Fitting an antibody to molybdopterin synthase

A binder at this site faced a mixed chemical problem: a helix rich in charged side chains lay beside exposed tryptophans and loop backbone. Covering one called for polar partners, and covering the other for both nonpolar surface and hydrogen bonds. The target was the molybdopterin synthase catalytic subunit of an Acidobacteriota bacterium. All structures and effects came from computational prediction, and real binding may differ.

The target: MPTQELARALKTPGDGALVVFEGIVRNHSGGRRTLYLDYQAYESMAVRKMREVGDWVREHYPIAAIGMIHRLGRLEIGETSVAILVTSAHRHAALEACHEAINRLKRLVPIWKKEYFEDGGVWAEGSTLGEEAKGFAAEPGRKFEAEIAGRAGIRELTD

The starting antibody Fv: VH: EVQLVQSGGGLVQPGRSLRLSCTASGFTNNAGINSWVRQAPGKGLEWVGFILDKAHGGTTEYAASVKGRFTISRDDSKSIAYLQMNSLKTEDTAVYYCTRAIGHSVYWGQGTLVTVSS VL: DVVMTQSPLSLPVTPGEPASISCRSSQSLSYGNGRNFLDWYLQKPGQSPQLLIYLASNRASGVPDRFSGSGSGTDFTLKISRVEAEDVGVYYCMQNTADSPPTFGPGTKVDIK

Structure prediction before any mutation:
């Protein structure tokens, strides 16, 4: 995750706060041990929807800038899947905006998570996970990142 | 075994309505995009519309040729996707395919013929 | 909407020989990081279409190595390194950008000579 580079690009001398949220791959889900995740997306729509989330948050919260990055492909336990950065003059607006941004990202952006457990992979459905056939495994995927930076700006997806 | 099984279709007169169904089996949940694609006899493929899963707001989009006349919906409790076709025209005559896509996997139904003629 | 074109529309082939199909879009399909929202489908006679290539160059699961995709921006190519009899059918390119509804090319019919 290029979180430090994005933070440098977003910050200005007028900012008094930077909030960073990171979504991290956990070793458990729904009482089952997670081996790894595979994130896939409707990528063109995901970029569009992430831009819309950023724009909406900037319109409704008194913040300076927001950036969002989501990784795709296979992620191991402890890796960061998503980062949201918000800069603002003051901390309260940055914290509230970041909270709203992650909630909207998860609700509106077409990114799907396949969780691999000891007995197979399952596509997540909202906050509750279902099961698929045993023995299914994702092919090794290339990781890429979607970035949103600047004043509700969008950075390009990266491999 | 993952399958999409289509039903509905048949011969109808112009101006009438028809509903196509697409039943998913072997999927463990309803994640992903349901789409409809049609193919007029002897012609190429034409996208009709899609619906995103409920987790992503159930957003729909339609081709201009069917917008306002066709409606895509999902009943996730039954694992069925629907294409409601109203005000049918002879130009709507085609084999209609349903699809389910999640990630880089795309599943296709077997197709069902809709014939619109007097 | 994004208009997709294909060349040739009919491609007679000899088994064992290479084949190449061109696809062109009326606007760029690139998402600035080198990713291109262009898919290839094959419809074999009497069958539903099946995905061959996604994001311009990635083979779908189960697709033989003889199929490869390339190109960027507005110009894309599908190649079959050694055509087999089972490769006959109609090949479609499809764009899938959020700026336009998905649209297909007109198809390239591949037949054995």
């Amino acid at each position: 995750m290029p979180t430090q580079e994005l933070a440098r690009a977003l910050k200005t001398p007028g900012d008094g706060a930077l909030v960073v949220f990171e979504g991290i791959v956990r070793n458990h889900s729904g009482g089952r041990r997670t081996l790894y995740l595979d994130y896939q997306a409707y990528e063109s729509m995901a970029v569009r929807k992430m831009r819309e989330v950023g724009d909406w948050v900037r319109e409704h919260y008194p913040i300076a800038a927001i950036g969002m990055i989501h990784r795709l492909g296979r992620l191991e336990i402890g890796e960061t899947s998503v980062a949201i950065l918000v800069t603002s003059a003051h901390r309260h607006a940055a914290l509230e905006a970041c909270h709203e941004a992650i909630n909207r990202l998860k609700r509106l952006v077409p990114i799907w998570k396949k969780e691999y457990f000891e007995d197979g992979g399952v596509w997540a459905e909202g906050s509750t996970l279902g099961e698929e056939a045993k023995g299914f495994a994702a092919e090794p995927g290339r990781k890429f990142e979607a970035e949103i930076a600047g004043r509700a700006g969008i950075r390009e997806l990266t491999d | 075994e993952v399958q999409l099984v289509q039903s509905g279709g048949g011969l109808v007169q112009p101006g009438r309505s028809l509903r196509l169904s697409c039943t998913a089996s072997g999927f463990t949940n309803n994640a992903g995009i349901n789409s409809w694609v049609r193919q007029a006899p002897g012609k190429g493929l034409e996208w009709v519309g899609f619906i995103l899963d409920k987790a992503h707001g159930g957003t729909t989009e339609y081709a201009a040729s069917v917008k306002g006349r066709f409606t895509i919906s999902r009943d996730d409790s039954k694992s069925i996707a629907y294409l409601q076709m109203n005000s049918l025209k002879t130009e709507d005559t085609a084999v209609y395919y349903c699809t389910r896509a999640i990630g880089h996997s795309v599943y296709w139904g077997q197709g069902t013929l809709v014939t619109v003629s007097s | 909407d994004v208009v997709m074109t294909q060349s040739p529309l009919s491609l007679p082939v000899t088994p064992g020989e290479p084949a190449s199909i061109s696809c062109r879009s009326s606007q760029s399909l690139s998402y600035g990081n080198g990713r291109n929202f262009l898919d290839w489908y094959l419809q074999k006679p009497g069958q539903s279409p099946q995905l061959l290539i996604y994001l311009a160059s990635n083979r779908a699961s189960g697709v033989p190595d003889r199929f490869s995709g390339s190109g960027s921006g507005t110009d894309f190519t599908l190649k079959i390194s050694r055509v087999e009899a089972e490769d006959v059918g109609v090949y479609y390119c499809m764009q899938n950008t959020a700026d336009s509804p998905p649209t297909f090319g007109p198809g390239t019919k591949v037949d054995i000579k």

Numbering ran sequentially along each chain. Binder residues are labelled VH or VL, and all others belong to the target. Initially, VH Ile102 lay against Trp112 and Trp123, VH His56 hydrogen-bonded to the backbone of Val109 and Ile111, and VL met the helix around Ser44.

Now, when it came to the first design, VH N30L, G57N and I102N with VL A98L, predicted binding got worse. VH Asn30 and VL Ala98 had made backbone hydrogen bonds to Glu125 and to Ser44 and Arg48, respectively, while VH Gly57 had grazed Arg107. Making VH Ile102 polar may have weakened its tryptophan packing, but no reliable pose emerged to explain the result. The starting design remained the current lead.

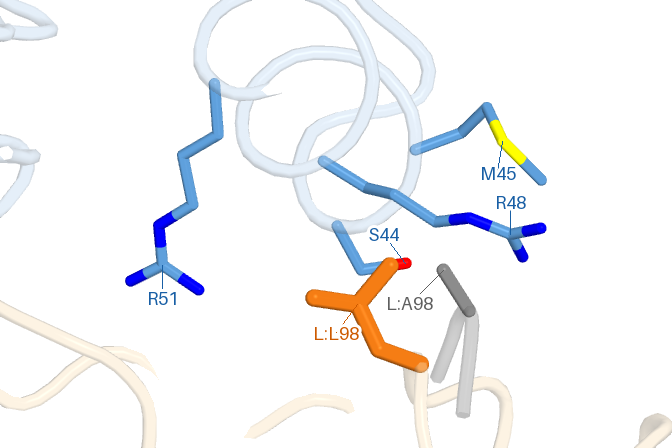
VL A98L, laid onto the earlier pose near Ser44 and Arg48, with the old side chain gray, the new orange and target residues blue. Dashes in these pictures mark polar contacts in a single prediction; the text follows the consensus of the predictions, so the two can differ.

With VL Y31L and F37N in place, modelled binding was about the same as for the current lead. In CDR-L1, VL Leu31 packed against Glu43 and Ser44, whereas the tyrosine had touched Val47. VL Asn37 traded packing on Glu43 and Ser44 for a hydrogen bond to Ser44. These exchanges may have balanced, and neither was kept.

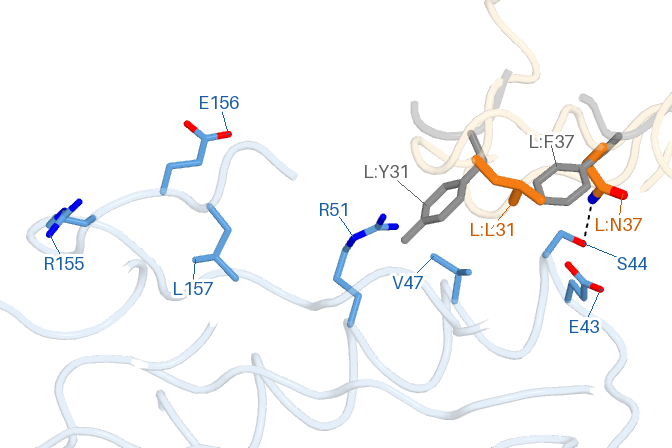
VL Y31L and F37N beside Glu43, Ser44 and Val47.

Checked in silico, VH N29H with VL N33Y looked like an upgrade. In CDR-H1, VH His29 gave up a hydrogen bond to the Trp123 backbone and packing on Glu125, resting instead on Thr128. VL Tyr33 brushed Glu145 and Glu147, where the asparagine had found no steady partner. The pose shifted too, and these modest contacts did not explain the gain. This became the current lead.

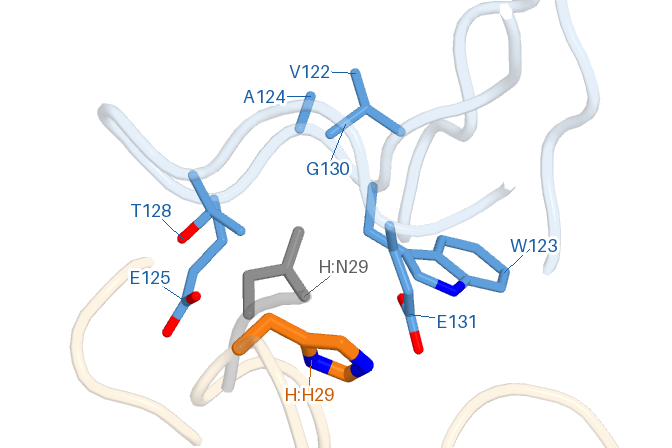
VH N29H near Trp123, Glu125 and Thr128.

For VL A98P, predicted affinity improved. By then, this CDR-L3 alanine packed only against Arg48, whereas proline reached Ser44, Val47 and Arg48. Its ring plausibly fitted the helix face while stiffening the loop. An unfavorable approach of VH Glu61 to Glu52 also disappeared, and the substitution was kept.

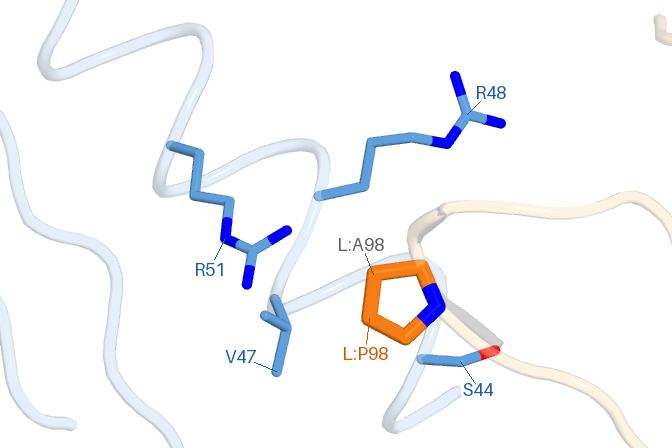
VL A98P against Ser44, Val47 and Arg48.

VH G57S with I102F yielded a binder expected to grip the target more firmly. In CDR-H2, VH Ser57 hydrogen-bonded to the backbone of Arg107, which glycine had only grazed. In CDR-H3, VH Phe102 retained Trp112 and Trp123 as partners, perhaps offering them a broader, flatter face. Either could have contributed, and both were carried forward.

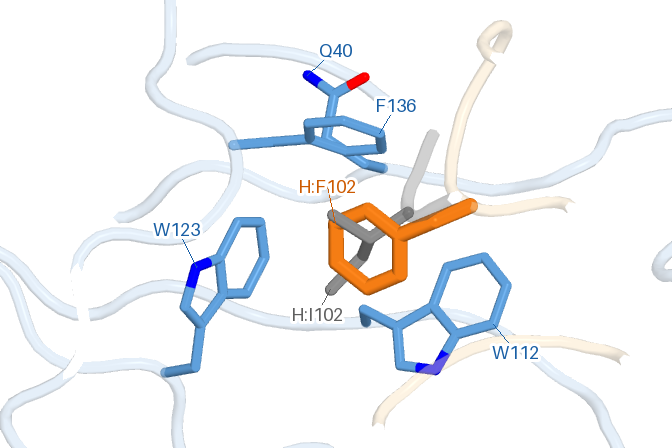
VH I102F beside Trp112 and Trp123.

What VH D53I with VL Y33G produced was far weaker predicted binding. VH Asp53 had hydrogen-bonded to Trp112, which isoleucine could do only through its backbone. VL Tyr33, by then packed against Pro2, Ile69 and Glu147, became a glycine that merely skimmed Thr158. The pose moved, and VH Ile33 lost Trp112. Removing either the carboxylate or the ring could have been costly, and the pair was dropped.

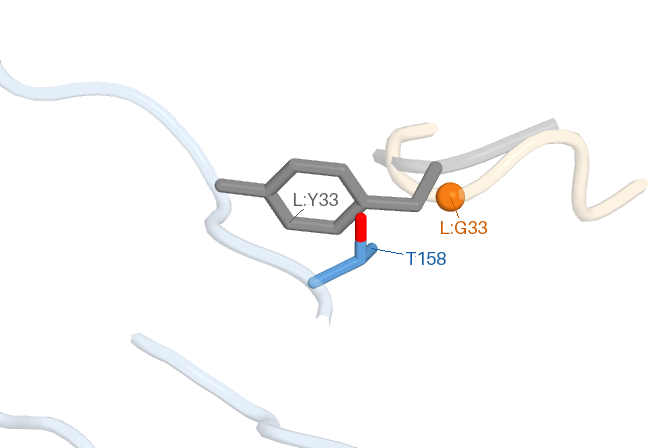
VL Y33G near Thr158, with the old binder laid onto the new pose.

When it came to VL D99A and P102V, computed binding stayed about where it was. Alanine removed the VL Asp99 salt bridge to Arg51, while VL Val102, like the proline, scarcely reached Arg48. That bridge seemed dispensable, perhaps because water competes well for such charges. The current lead stood.

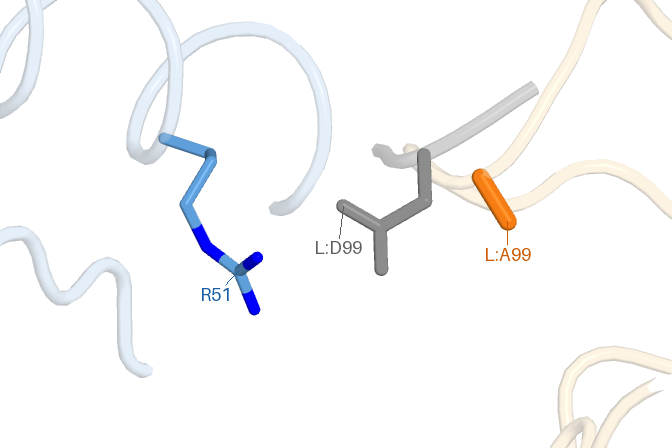
VL D99A beside Arg51.

With VH I33F and H56W in place, predicted binding was weaker. VH Ile33 had packed against Tyr42, Met45, Pro110 and Trp112, but phenylalanine kept only Tyr42. VH Trp56 spread from Lys106 to Trp112 yet lost the histidine's hydrogen bonds to the Val109 and Ile111 backbone. The pose shifted, and VH Ser57 lost its bond to Arg107. Extra bulk apparently could not replace a close polar fit, and both were discarded.

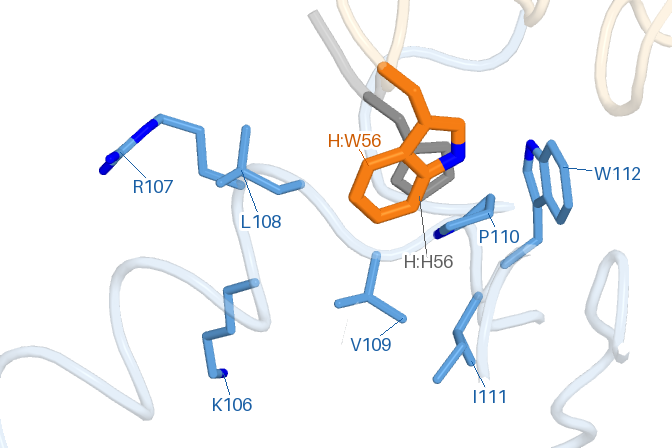
VH H56W along the target from Lys106 to Trp112.

Run in silico, VH A31L, A55L, G58S and A101I together looked like a step up. VH Leu31 packed against Trp112, Trp123 and Glu125, where alanine had only brushed Trp112 and Gly126. VH Leu55 exchanged packing on Glu125 for glancing contacts nearby, VH Ile101 stayed on Tyr42, and VH position 58 still had no steady partner. Better tryptophan coverage was a plausible cause, though no design isolated it. All entered the current lead.

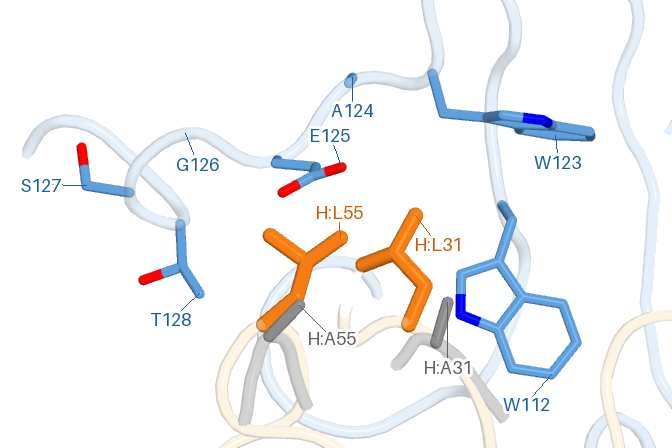
VH A55L and A31L near Trp112, Trp123 and Glu125.

For VH L55M with VL G32D, R35N and F37L, predicted affinity was essentially unaltered. VH Met55 settled on Ala124 and Glu125, and VL Asp32, replacing an unengaged glycine, touched Ala149 and paired with Arg151. VL Asn35 bonded to the Glu147 backbone, shedding both a salt bridge to Glu43 and a like-charge encounter with Arg151. VL Leu37 kept Ser44 but lost Glu43 and Val47. Gains may have offset losses, and none was retained.

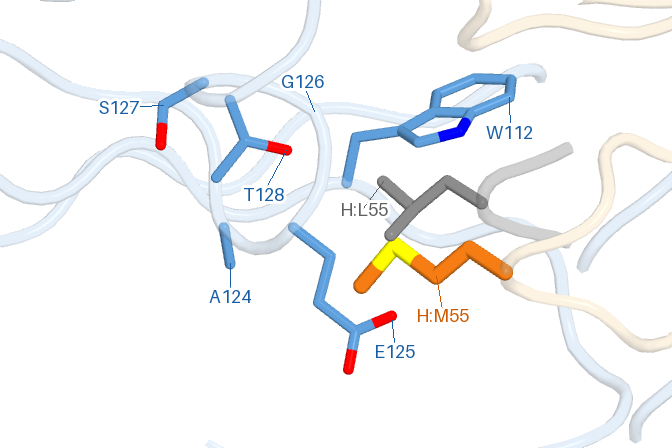
VH L55M near Ala124 and Glu125.

VH L55I yielded a binder expected to grip about as firmly as the current lead. Isoleucine packed on Glu125 in place of leucine's glancing contacts, while VH Leu52 lost Pro110. The position seemed tolerant of different nonpolar shapes, and leucine stayed.

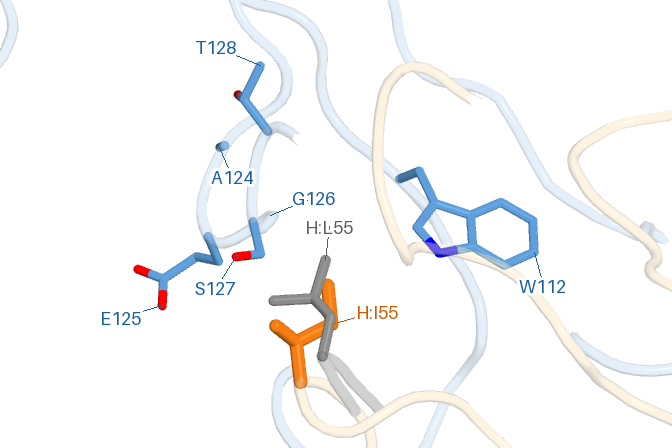
VH L55I beside Glu125.

What VH G32M, L52F and S57L with VL F37Y produced was much weaker modelled binding. VH Leu57 packed on Arg107 but lost the serine's hydrogen bonds to its backbone. VH Phe52 added Met45 and Lys49 to the existing Pro110 contact, while VH Ile33 lost Met45. VH Met32, like glycine, only brushed Trp112, and VL Tyr37 lost Val47. Crowding and missing hydrogen bonds were both plausible causes, and the design was set aside.

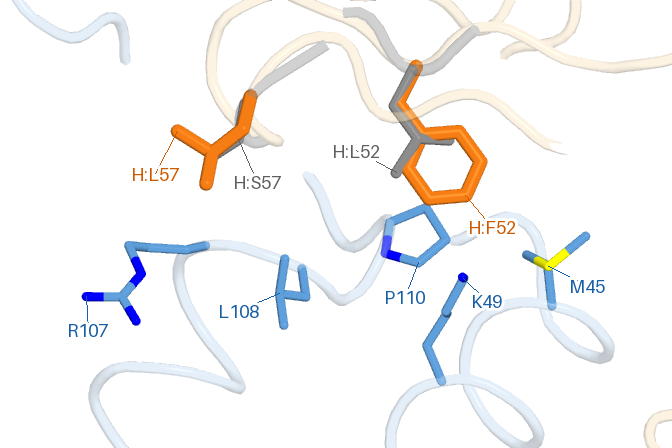
VH L52F and S57L near Met45, Lys49, Arg107 and Pro110.

As for VL P101E, predicted binding stayed much where it was. Like proline, glutamate only grazed Arg48, and no salt bridge formed. A nearby opposite charge was apparently not enough, and the current lead held.

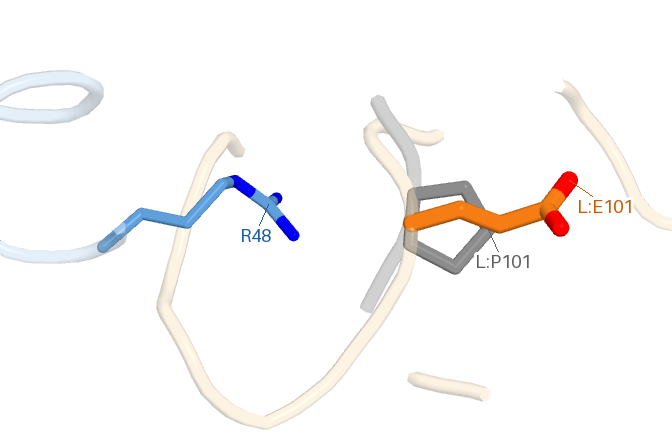
VL P101E near Arg48.

With VL Y31F, P98S, D99P and S100F in place, computed binding was again about the same. VL Phe31 packed against Val47 and Arg51, where tyrosine had only skimmed Arg51. VL Ser98 kept Arg48 but lost Val47 and Arg51, VL Pro99 dropped the Arg51 salt bridge, and VL Phe100 lost a backbone hydrogen bond to Arg48. The phenylalanine in CDR-L1 may have covered what the proline vacated. None was adopted.

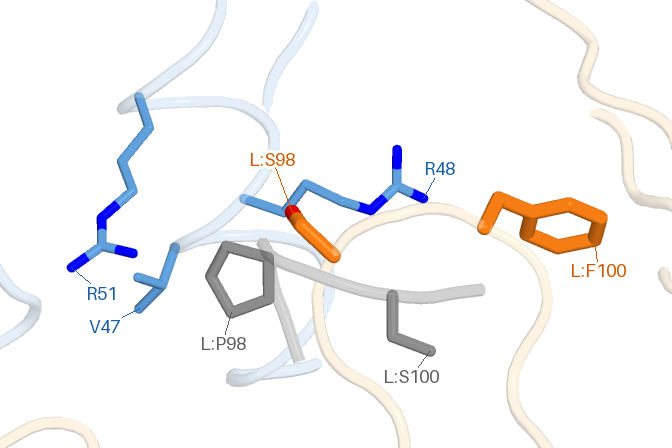
VL P98S and S100F beside Val47, Arg48 and Arg51.

The best design overall therefore carried VH N29H, A31L, A55L, G57S, G58S, A101I and I102F, with VL N33Y and A98P. It was predicted to bind far better than the start, with a confidently modelled interface.

Its sequence: VH: EVQLVQSGGGLVQPGRSLRLSCTASGFTHNLGINSWVRQAPGKGLEWVGFILDKLHSSTTEYAASVKGRFTISRDDSKSIAYLQMNSLKTEDTAVYYCTRIFGHSVYWGQGTLVTVSS VL: DVVMTQSPLSLPVTPGEPASISCRSSQSLSYGYGRNFLDWYLQKPGQSPQLLIYLASNRASGVPDRFSGSGSGTDFTLKISRVEAEDVGVYYCMQNTPDSPPTFGPGTKVDIK

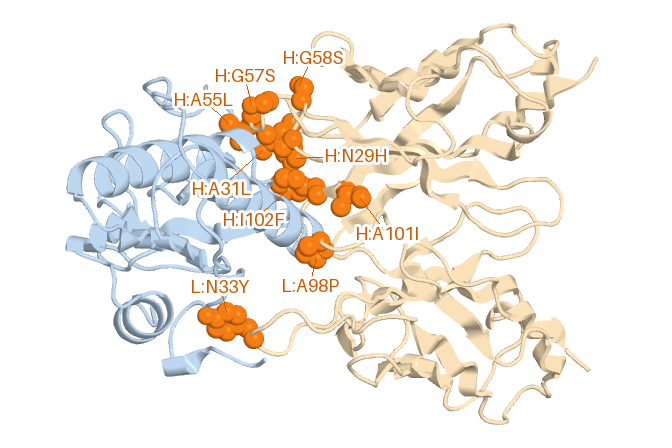
The final complex, with the target pale blue, the binder pale orange and side chains that differ from the start as orange spheres.

The predictions favored nonpolar cover for Trp112 and Trp123, supplied by VH Leu31 and Phe102, with aliphatic VH Ile33 and Ile101 on Tyr42. Beside this patch they favored modestly sized polar side chains: VH Asp53 for Trp112, and VH His56 and Ser57 for the backbone of Arg107, Val109 and Ile111. On the other chain, they favored proline at VL 98 against Val47 and Arg48, and tyrosine at VL 33 against Glu147 through Ala149, while VL Asn96 supplied hydrogen bonds around Ser44.

VH 55 and much of CDR-L3 tolerated variation, and rearranging charges brought no evident predicted gain. The changes to avoid, though each was seen only in combination, were bulky replacements at VH 33, 52, 56 and 57, loss of the VH Asp53 carboxylate or the VL Tyr33 ring, and a small polar residue at VH 102.